Variants of a minibinder against D-allulose-6-phosphate 3-epimerase

The target was a bacterial D-allulose-6-phosphate 3-epimerase.

Target sequence: MMDQQADFLTGLSTDRLLAEFSLWSADLVRIADDVARVDSHVDIYHADVADGHFSPAMLLFPDLIAQLRPLTGKPVHVHLMVADGTLPDQIDQFAEAGADIISLHAENADLDRRLDQIRSHGVAAGLVLQLHTPVTAAAPWLDRLSMLTLLGTKMGIKGVGLDPQAEPRMAEARRMIDAAGKERGARILLAADGGIRDHTVPGLRRSGADTIVMGSLAFGAEDLSARMGWVHALPGPGRHAAPV

Starting binder sequence: SRRQRILDLIVKFKYALRDYLRARGREGVLSAILRLFKRMLERASDEELERLDRILSNPNITDEEVRRIVEAARRS

In silico complex, binder last:
């Protein structure tokens, strides 16, 4: 216990690929049962939040996270897909609910203020880049971020295959983070979300992903222990170029 | 910047504090202690902020170190 805590990052080995388990793919009317079943395998819980305006979906909400919080000691990453009019209030509500990381989108207004607001709660801040958003859009914010998430598919829609630009974008982001993070001493987890399939994960890992957001790969796995063994064993960026 | 350093310290301390309090069944006081810590940081010298950064950046921070920060925050 003592060698796996102090902050959420010290309990995570970043020498291996980590899995975020997407709660969107849990059985939402039996979510406490699913959490109890998967908790020993989870690296990070991933909670997608959508308001039907910023994203066409309507998804998780603060009271659900607050009820799940006592059921797990694992990190909780909240991905906010919410319009600017409610974003400040939603940051406060999810921070109070027990989020460990709150990510917002590069398209949200007043990023300077919102990223500081997240961190003022003692919550790690993250940024999400949609497919059409240049990787360099994150550059001004790197010294405030603990997580950078690249969407590999159109936002808010499940079941779509990985976009061909996902791996080149991941490699670009990995280079940007490595150059900045070492200079600042800060750690930024690079996450891949969207199009996460058993045939897409190895290329994303080789391109530089630190985490992947698994939905059905996690909640639909017949042998979750074997699935996680596979995830944790995948080789990261090496001397080989990222797949094209 | 001093503001960014303070924000980093708030994040680091919250995680250490939560683990400390959870182990003691006292997680319910987390928010109150965190508010006192924030107030202490606003008044702290740059030297005190650097000292706290060294302590809180250590992945092997001890319960005694966390306890001392809590007591300092309560006195501020």
């Amino acid at each position: 216990m003592m060698d796996q805590q102090a902050d959420f990052l010290t309990g995570l080995s970043t020498d291996r690929l980590l899995a975020e388990f997407s709660l969107w793919s849990a059985d939402l009317v039996r979510i406490a049962d699913d959490v109890a079943r998967v908790d020993s395998h989870v690296d990070i819980y991933h909670a997608d939040v959508a308001d039907g305006h910023f994203s066409p979906a309507m998804l998780l909400f603060p009271d659900l996270i607050a009820q799940l919080r006592p059921l797990t000691g694992k990190p909780v990453h909240v991905h906010l897909m919410v319009a600017d009019g409610t974003l400040p209030d939603q940051i406060d509500q999810f921070a109070e609910a027990g989020a460990d990381i709150i990510s917002l989108h590069a398209e949200n207004a007043d990023l300077d203020r919102r990223l500081d607001q997240i961190r003022s709660h003692g919550v790690a801040a993250g940024l999400v880049l949609q497919l059409h958003t240049p990787v360099t859009a994150a550059a001004p914010w790197l010294d405030r971020l603990s997580m950078l998430t690249l969407l590999g598919t159109k936002m808010g829609i499940k079941g779509v295959g990985l976009d061909p630009q996902a791996e080149p974008r991941m490699a670009e982001a990995r280079r940007m983070i490595d150059a900045a993070g070492k200079e600042r001493g800060a750690r930024i987890l690079l996450a891949a979300d969207g199009g996460i399939r058993d045939h897409t994960v190895p290329g994303l890992r080789r391109s530089g992903a630190d985490t992947i957001v698994m939905g059905s790969l996690a909640f639909g796995a017949e042998d979750l222990s074997a699935r996680m063994g596979w995830v944790h064993a995948l080789p990261g960026p090496g001397r080989h170029a990222a797949p094209v | 910047s001093r503001r960014q350093r303070i924000l980093d310290l708030i994040v680091k301390f919250k995680y250490a504090l939560r683990d400390y309090l959870r182990a003691r069944g006292r997680e319910g006081v987390l928010s109150a202690i965190l508010r006192l810590f924030k107030r202490m940081l606003e008044r702290a010298s740059d030297e005190e902020l650097e000292r706290l950064d060294r302590i809180l950046s250590n992945p092997n921070i001890t319960d005694e170190e966390v306890r001392r920060i809590v007591e300092a925050a309560r006195r501020s």

All structures and binding outcomes described here were computed by a model, and none was measured experimentally.

The first step, Asp19→His in the binder's first helix, made the modelled interaction much stronger. Asp19 had no stable contact with the target, and His19 only grazed target Thr10 and Gly73. Elsewhere, binder Arg22 gained hydrogen bonds to the backbone of target Pro70 and Thr72, and binder Val11 reached target Phe8, so the benefit may have been largely indirect. This variant became the baseline.

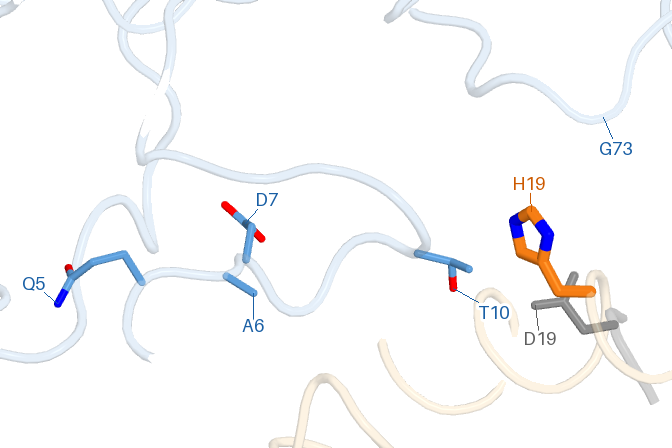
Asp19→His, with the old side chain in gray, the new one in orange and target residues, including Thr10 and Gly73, in blue. Dashes in these pictures mark polar contacts in a single prediction; the text follows the consensus of the predictions, so the two can differ.

Next came Arg18→Thr in the first helix with Lys38→Arg in the second, and computed binding went down sharply. Arg18 had formed a salt bridge with target Asp100, and Lys38 a hydrogen bond to the backbone of target Ser120. The variant could not be placed reliably on the target. Threonine cannot form a salt bridge, but the effects of the two edits could not be separated.

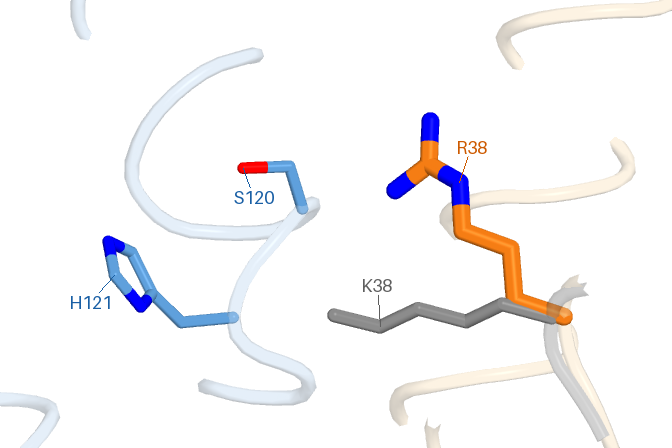
Lys38→Arg, overlaid on the baseline pose beside target Ser120 and His121.

With Asp8→Tyr in the first helix, the binder was predicted to bind far worse. Asp8 had paired with the positive charge of target Arg119, a salt bridge that a neutral, bulky tyrosine cannot make. The model gave no dependable arrangement of the complex.

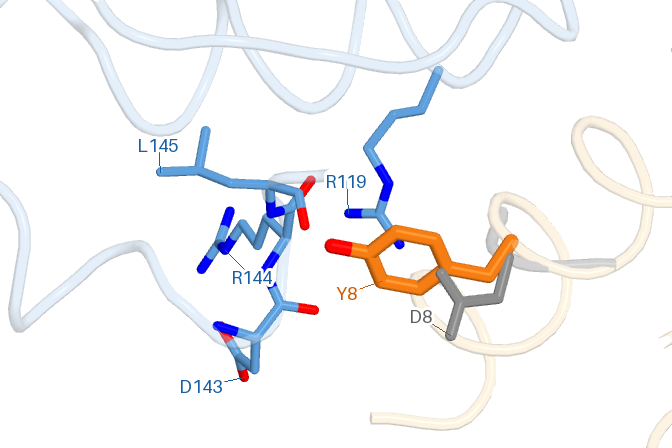
Asp8→Tyr, overlaid on the baseline pose near target Arg119, Asp143 and Arg144.

Asp8→Glu came out far behind in the prediction, with its placement unresolved. Glutamate keeps the negative charge but is one carbon longer, which suggested that pairing with target Arg119 depended on geometry as well as charge.

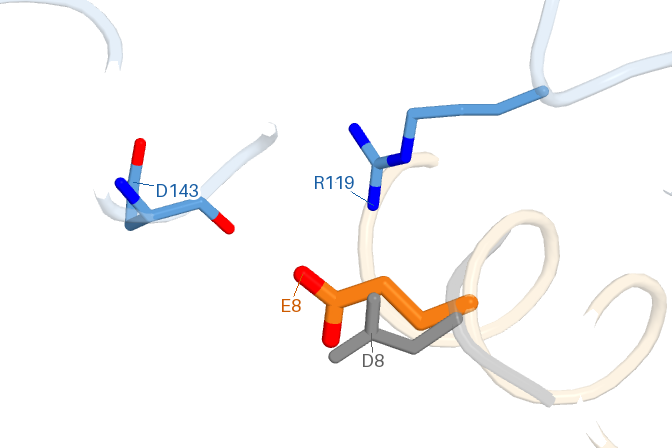
Asp8→Glu, overlaid on the baseline pose near target Arg119 and Asp143.

After Leu7→Val in the first helix, predicted binding was greatly reduced. Leu7 had rested against target Asp116, Arg119 and Ser120, on one face of a helix, whereas the variant had no well-defined position. The shorter valine may have failed to cover that surface, and it is also less favorable in helices.

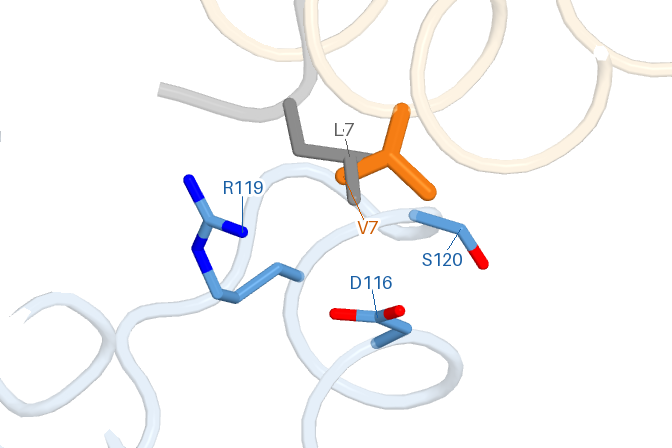
Leu7→Val beside target Asp116, Arg119 and Ser120.

Combining Leu7→Gln with Ile10→Val, one helical turn further along, made the modelled interaction much weaker. The edits put a polar amide where leucine had met the target helix and shortened the side chain lying against target Gly122. No trustworthy complex emerged, and either edit could have contributed.

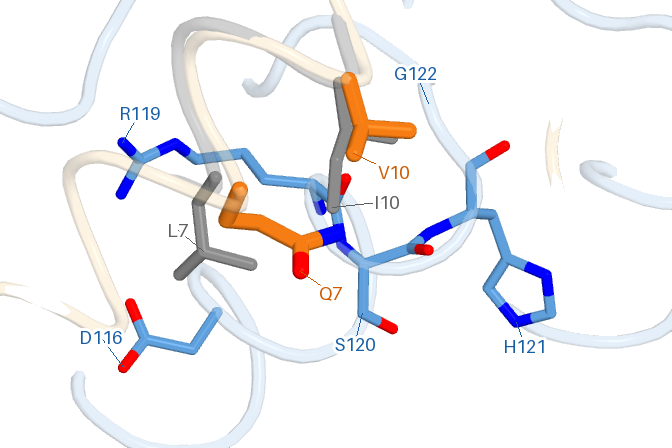
Leu7→Gln and Ile10→Val, overlaid on the baseline pose near target Asp116, Arg119, Ser120 and Gly122.

Ile10→Asn left predicted binding essentially unchanged, and the edit was not kept. Isoleucine's packing against target Gly122 gave way to faint contacts with target Arg119, Ser120 and Gly122. This tolerance suggested that position 10 contributed little, and that Leu7→Gln was the likelier cause of the preceding loss.

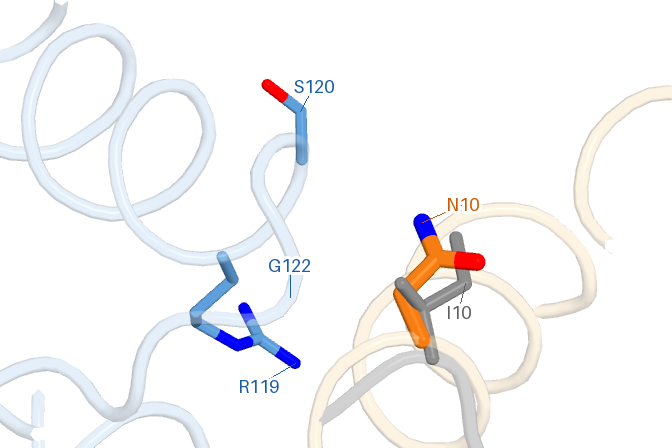
Ile10→Asn beside target Arg119, Ser120 and Gly122.

Tyr15→Ile, in the first helix, came out about level with the baseline in the prediction and was not carried forward. Tyrosine had lain against target Leu9 and Asp100. Isoleucine met target Phe8 instead, while binder Val11 lost its contact with that residue. One set of packing contacts appeared to substitute for another.

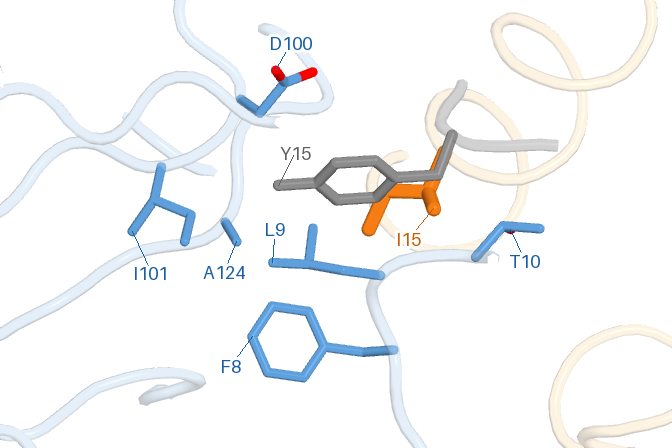
Tyr15→Ile with target residues including Phe8, Leu9 and Asp100.

With Arg22→Leu, further along the same helix, computed binding went down. Arginine had hydrogen-bonded to the backbone of target Pro70 and Thr72 and leaned on target Thr72 and Gly73. Leucine, whose side chain cannot donate hydrogen bonds, merely brushed Gly73. A new hydrogen bond from binder Tyr15 to the backbone of target Thr10 apparently did not compensate.

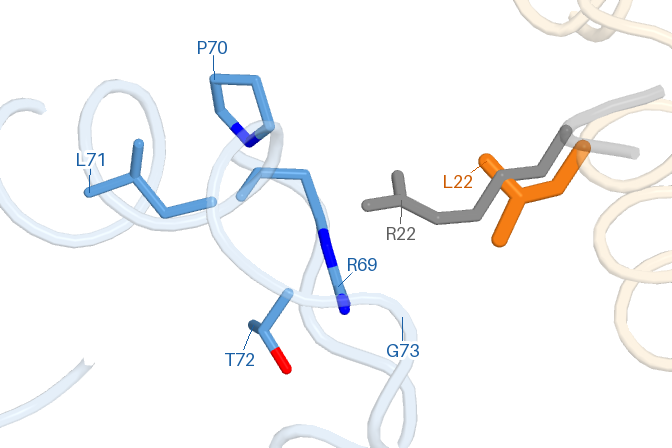
Arg22→Leu beside target Pro70, Thr72 and Gly73.

The edit Gln4→Asn, early in the first helix, greatly reduced predicted binding. Glutamine had hydrogen-bonded to target Asp116 and Arg119 and contacted target Arg144. Asparagine retained only the bonds to Arg119, probably because its amide has a shorter reach. Binder Lys14 also switched its hydrogen bond from the backbone of target His121 to that of Ala99, and binder Lys38 lost its bond to target Ser120.

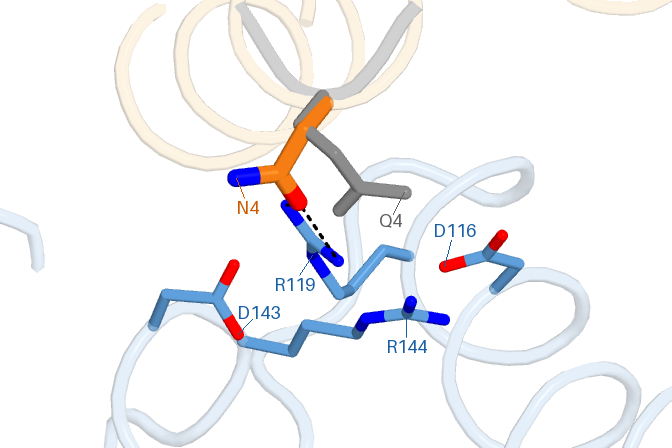
Gln4→Asn beside target Asp116, Arg119 and Arg144.

The Lys38→Asn variant was predicted to bind far worse. The long lysine had reached from the second helix to the backbone of target Ser120, but asparagine made no lasting contact. The binder shifted and its Val11 left target Phe8, suggesting that Lys38 helped to hold the binder's orientation.

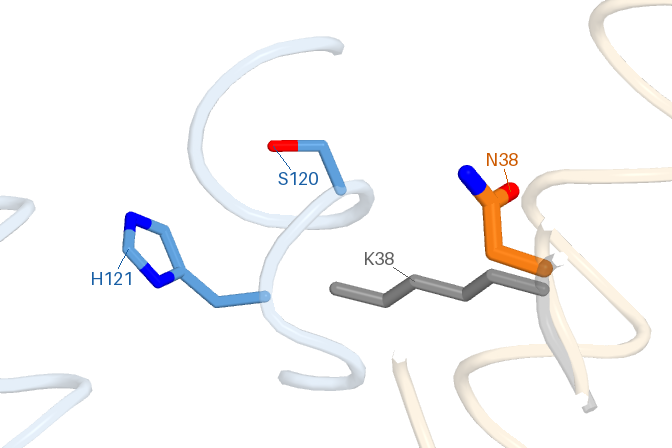
Lys38→Asn near target Ser120 and His121.

On making Leu7→Phe, the modelled interaction became much weaker, and the binder's position was uncertain. The rigid ring may not have fitted where leucine met target Asp116, Arg119 and Ser120. Together with the valine result, this implied that hydrophobicity was insufficient without a matching shape.

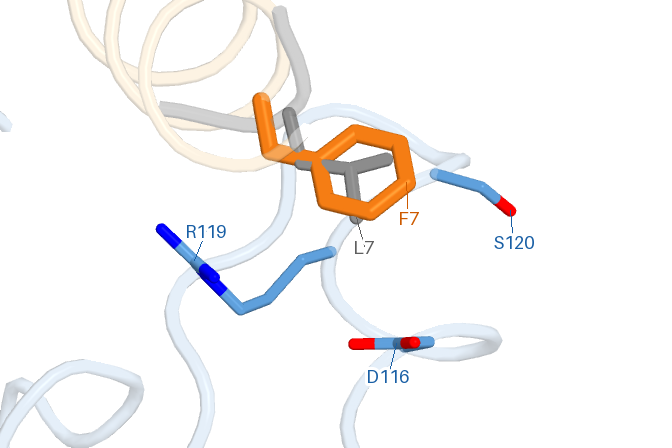
Leu7→Phe beside target Asp116, Arg119 and Ser120.

A step pairing Leu7→Tyr with Pro59→Arg, in a binder loop, came out far behind in the prediction and yielded no reliable complex. Pro59 had only skimmed target Ala6 and Asp7. The result matched the other replacements of binder Leu7, although an effect of the loop edit could not be excluded.

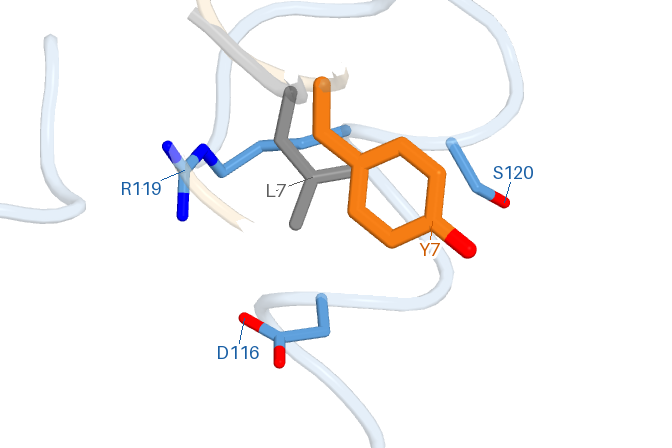
Leu7→Tyr, overlaid on the baseline pose beside target Asp116, Arg119 and Ser120.

Arg3→Ala in the first helix, together with Pro59→Glu, sent computed binding down steeply and left the placement in doubt. Alanine removed the salt bridge to target Asp116, while glutamate added a negative charge where proline had been near target Asp7. Either change might have been responsible.

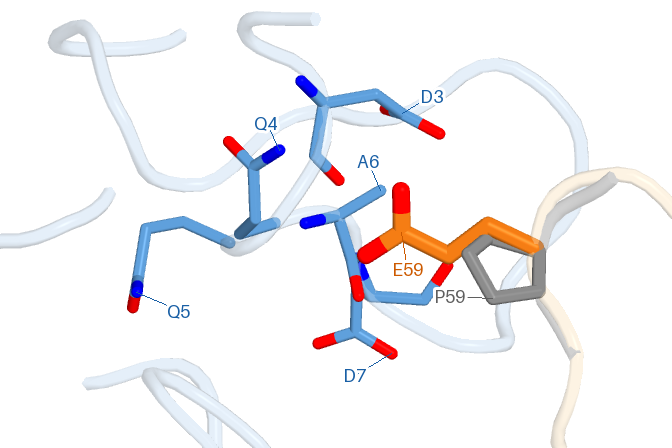
Pro59→Glu, overlaid on the baseline pose near target Asp3, Ala6 and Asp7.

With Leu34→Val in the second helix, predicted binding was improved. Leucine had made marginal contact with target His121, valine made no consistent contact, and binder Val11 lost its packing against target Phe8. These contacts did not explain the gain. Val34 joined His19 in the baseline.

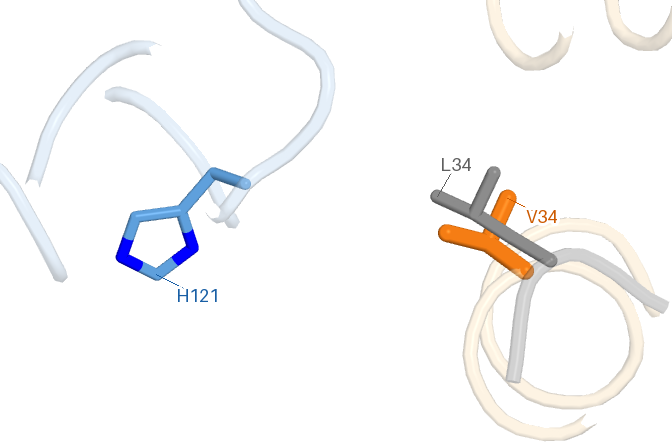
Leu34→Val near target His121.

The adjacent first-helix edits Lys14→Arg and Tyr15→Phe made the modelled interaction stronger. Lys14 had hydrogen-bonded to the backbone of target His121. Arg14 instead bonded to the backbone of target Ala99 and formed a salt bridge with target Asp100, while staying against target Gly122. Tyr15 had packed only against Asp100 in this baseline, whereas Phe15 also met the target's nonpolar Leu9 and Ala124.

The binder shifted as well: its Val11 reached target Leu9, its Lys12 met target Phe8, and its Arg18 exchanged packing against target Arg69 for a hydrogen bond to the backbone of target Gly73. Binder Gln4 lost a backbone hydrogen bond with target Arg119. The added charge pair and broader packing could each have helped, and both edits entered the baseline.

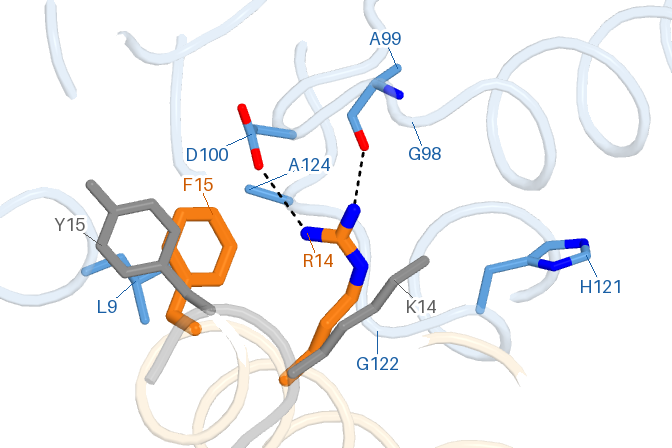
Lys14→Arg and Tyr15→Phe with target residues including Leu9, Ala99, Asp100 and Ala124.

A variant carrying Asp8→Glu and Phe15→Glu was predicted to bind much worse and had no settled position on the target. Glu15 put a negative charge where the ring had met target Leu9, Ala124 and the acidic Asp100, a plausible mismatch. However, Asp8→Glu alone had already caused a large loss, so the cost of Glu15 remained unknown.

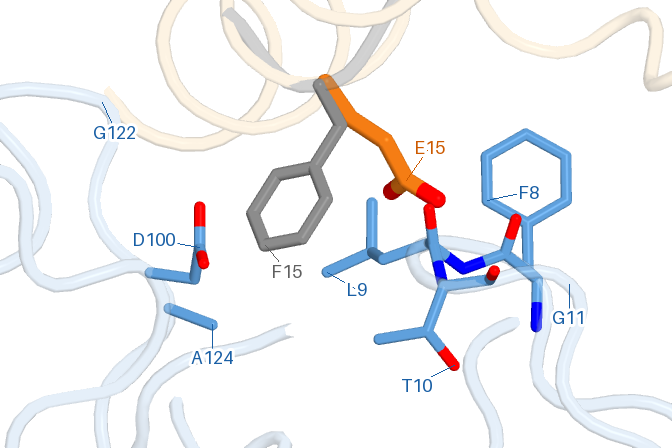
Phe15→Glu, overlaid on the baseline pose near target Leu9, Asp100 and Ala124.

After Arg3→Glu with Ile10→Pro, computed binding went far down. Arg3 had formed a salt bridge with target Asp116, whereas the acidic Glu3 held no steady contact. Pro10 kept only a trace of isoleucine's contact with target Gly122, and proline tends to distort helices. Binder Gln4 lost its hydrogen bond to target Asp116 and its contact with target Arg144, and binder Val11 left target Arg119, although binder Phe15 gained target Phe8. Charge repulsion, helix distortion or both may have loosened this end of the interface.

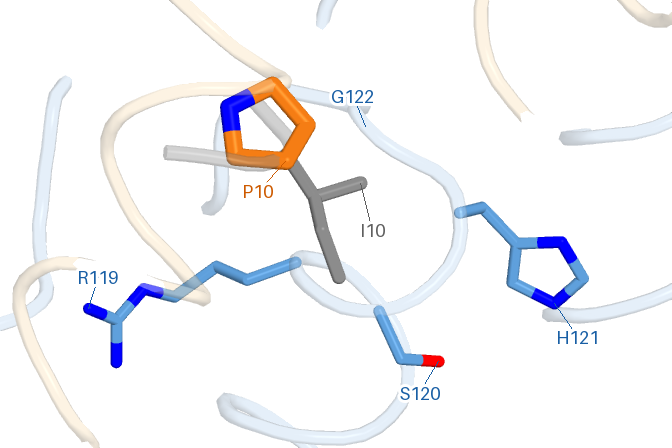
Ile10→Pro beside target Arg119, Ser120, His121 and Gly122.

The best design of the series carried Asp19→His, Leu34→Val, Lys14→Arg and Tyr15→Phe. It was predicted to bind far better than the starting binder, and its interface was modelled with confidence.

Final binder sequence: SRRQRILDLIVKFRFALRHYLRARGREGVLSAIVRLFKRMLERASDEELERLDRILSNPNITDEEVRRIVEAARRS

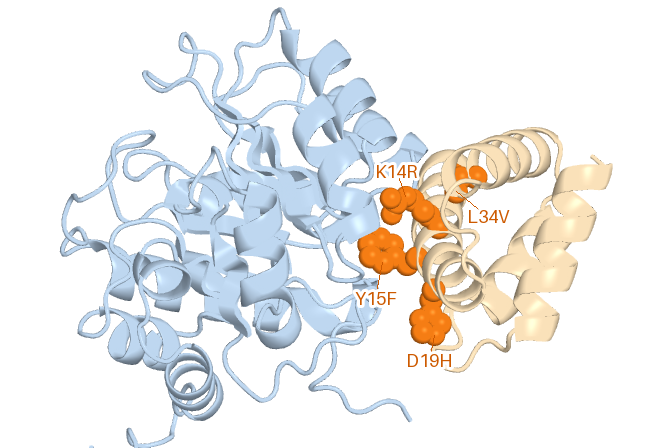
The final complex, with the target in pale blue, the binder in pale orange and the side chains that differ from the start as orange spheres.

Overall, the predictions favored an interface carried mainly by the binder's first helix. Against target Asp116, Arg119 and Ser120, they favored a positive Arg3, an amide with the reach of Gln4, the aliphatic shape of Leu7 and the short acid Asp8, supported by a long hydrogen-bond donor, Lys38, from the second helix. In the middle, the binder's nonpolar Val11 and Phe15 covered target Leu9 and Ala124, while its Arg14 and Arg18 paired with target Asp100. Elsewhere in the binder, histidine was preferred to aspartate at position 19, arginine to leucine at 22, and valine to leucine at 34.

Binder positions 10 and 15 tolerated asparagine and isoleucine, respectively. The predictions disfavored resizing Leu7, enlarging Asp8, or shortening Gln4 or Lys38, even when the replacement was chemically similar. On the less certain evidence of paired edits, they also argued against removing the positive charge at position 3 or 18, placing an acid at 15, or introducing proline into the first helix.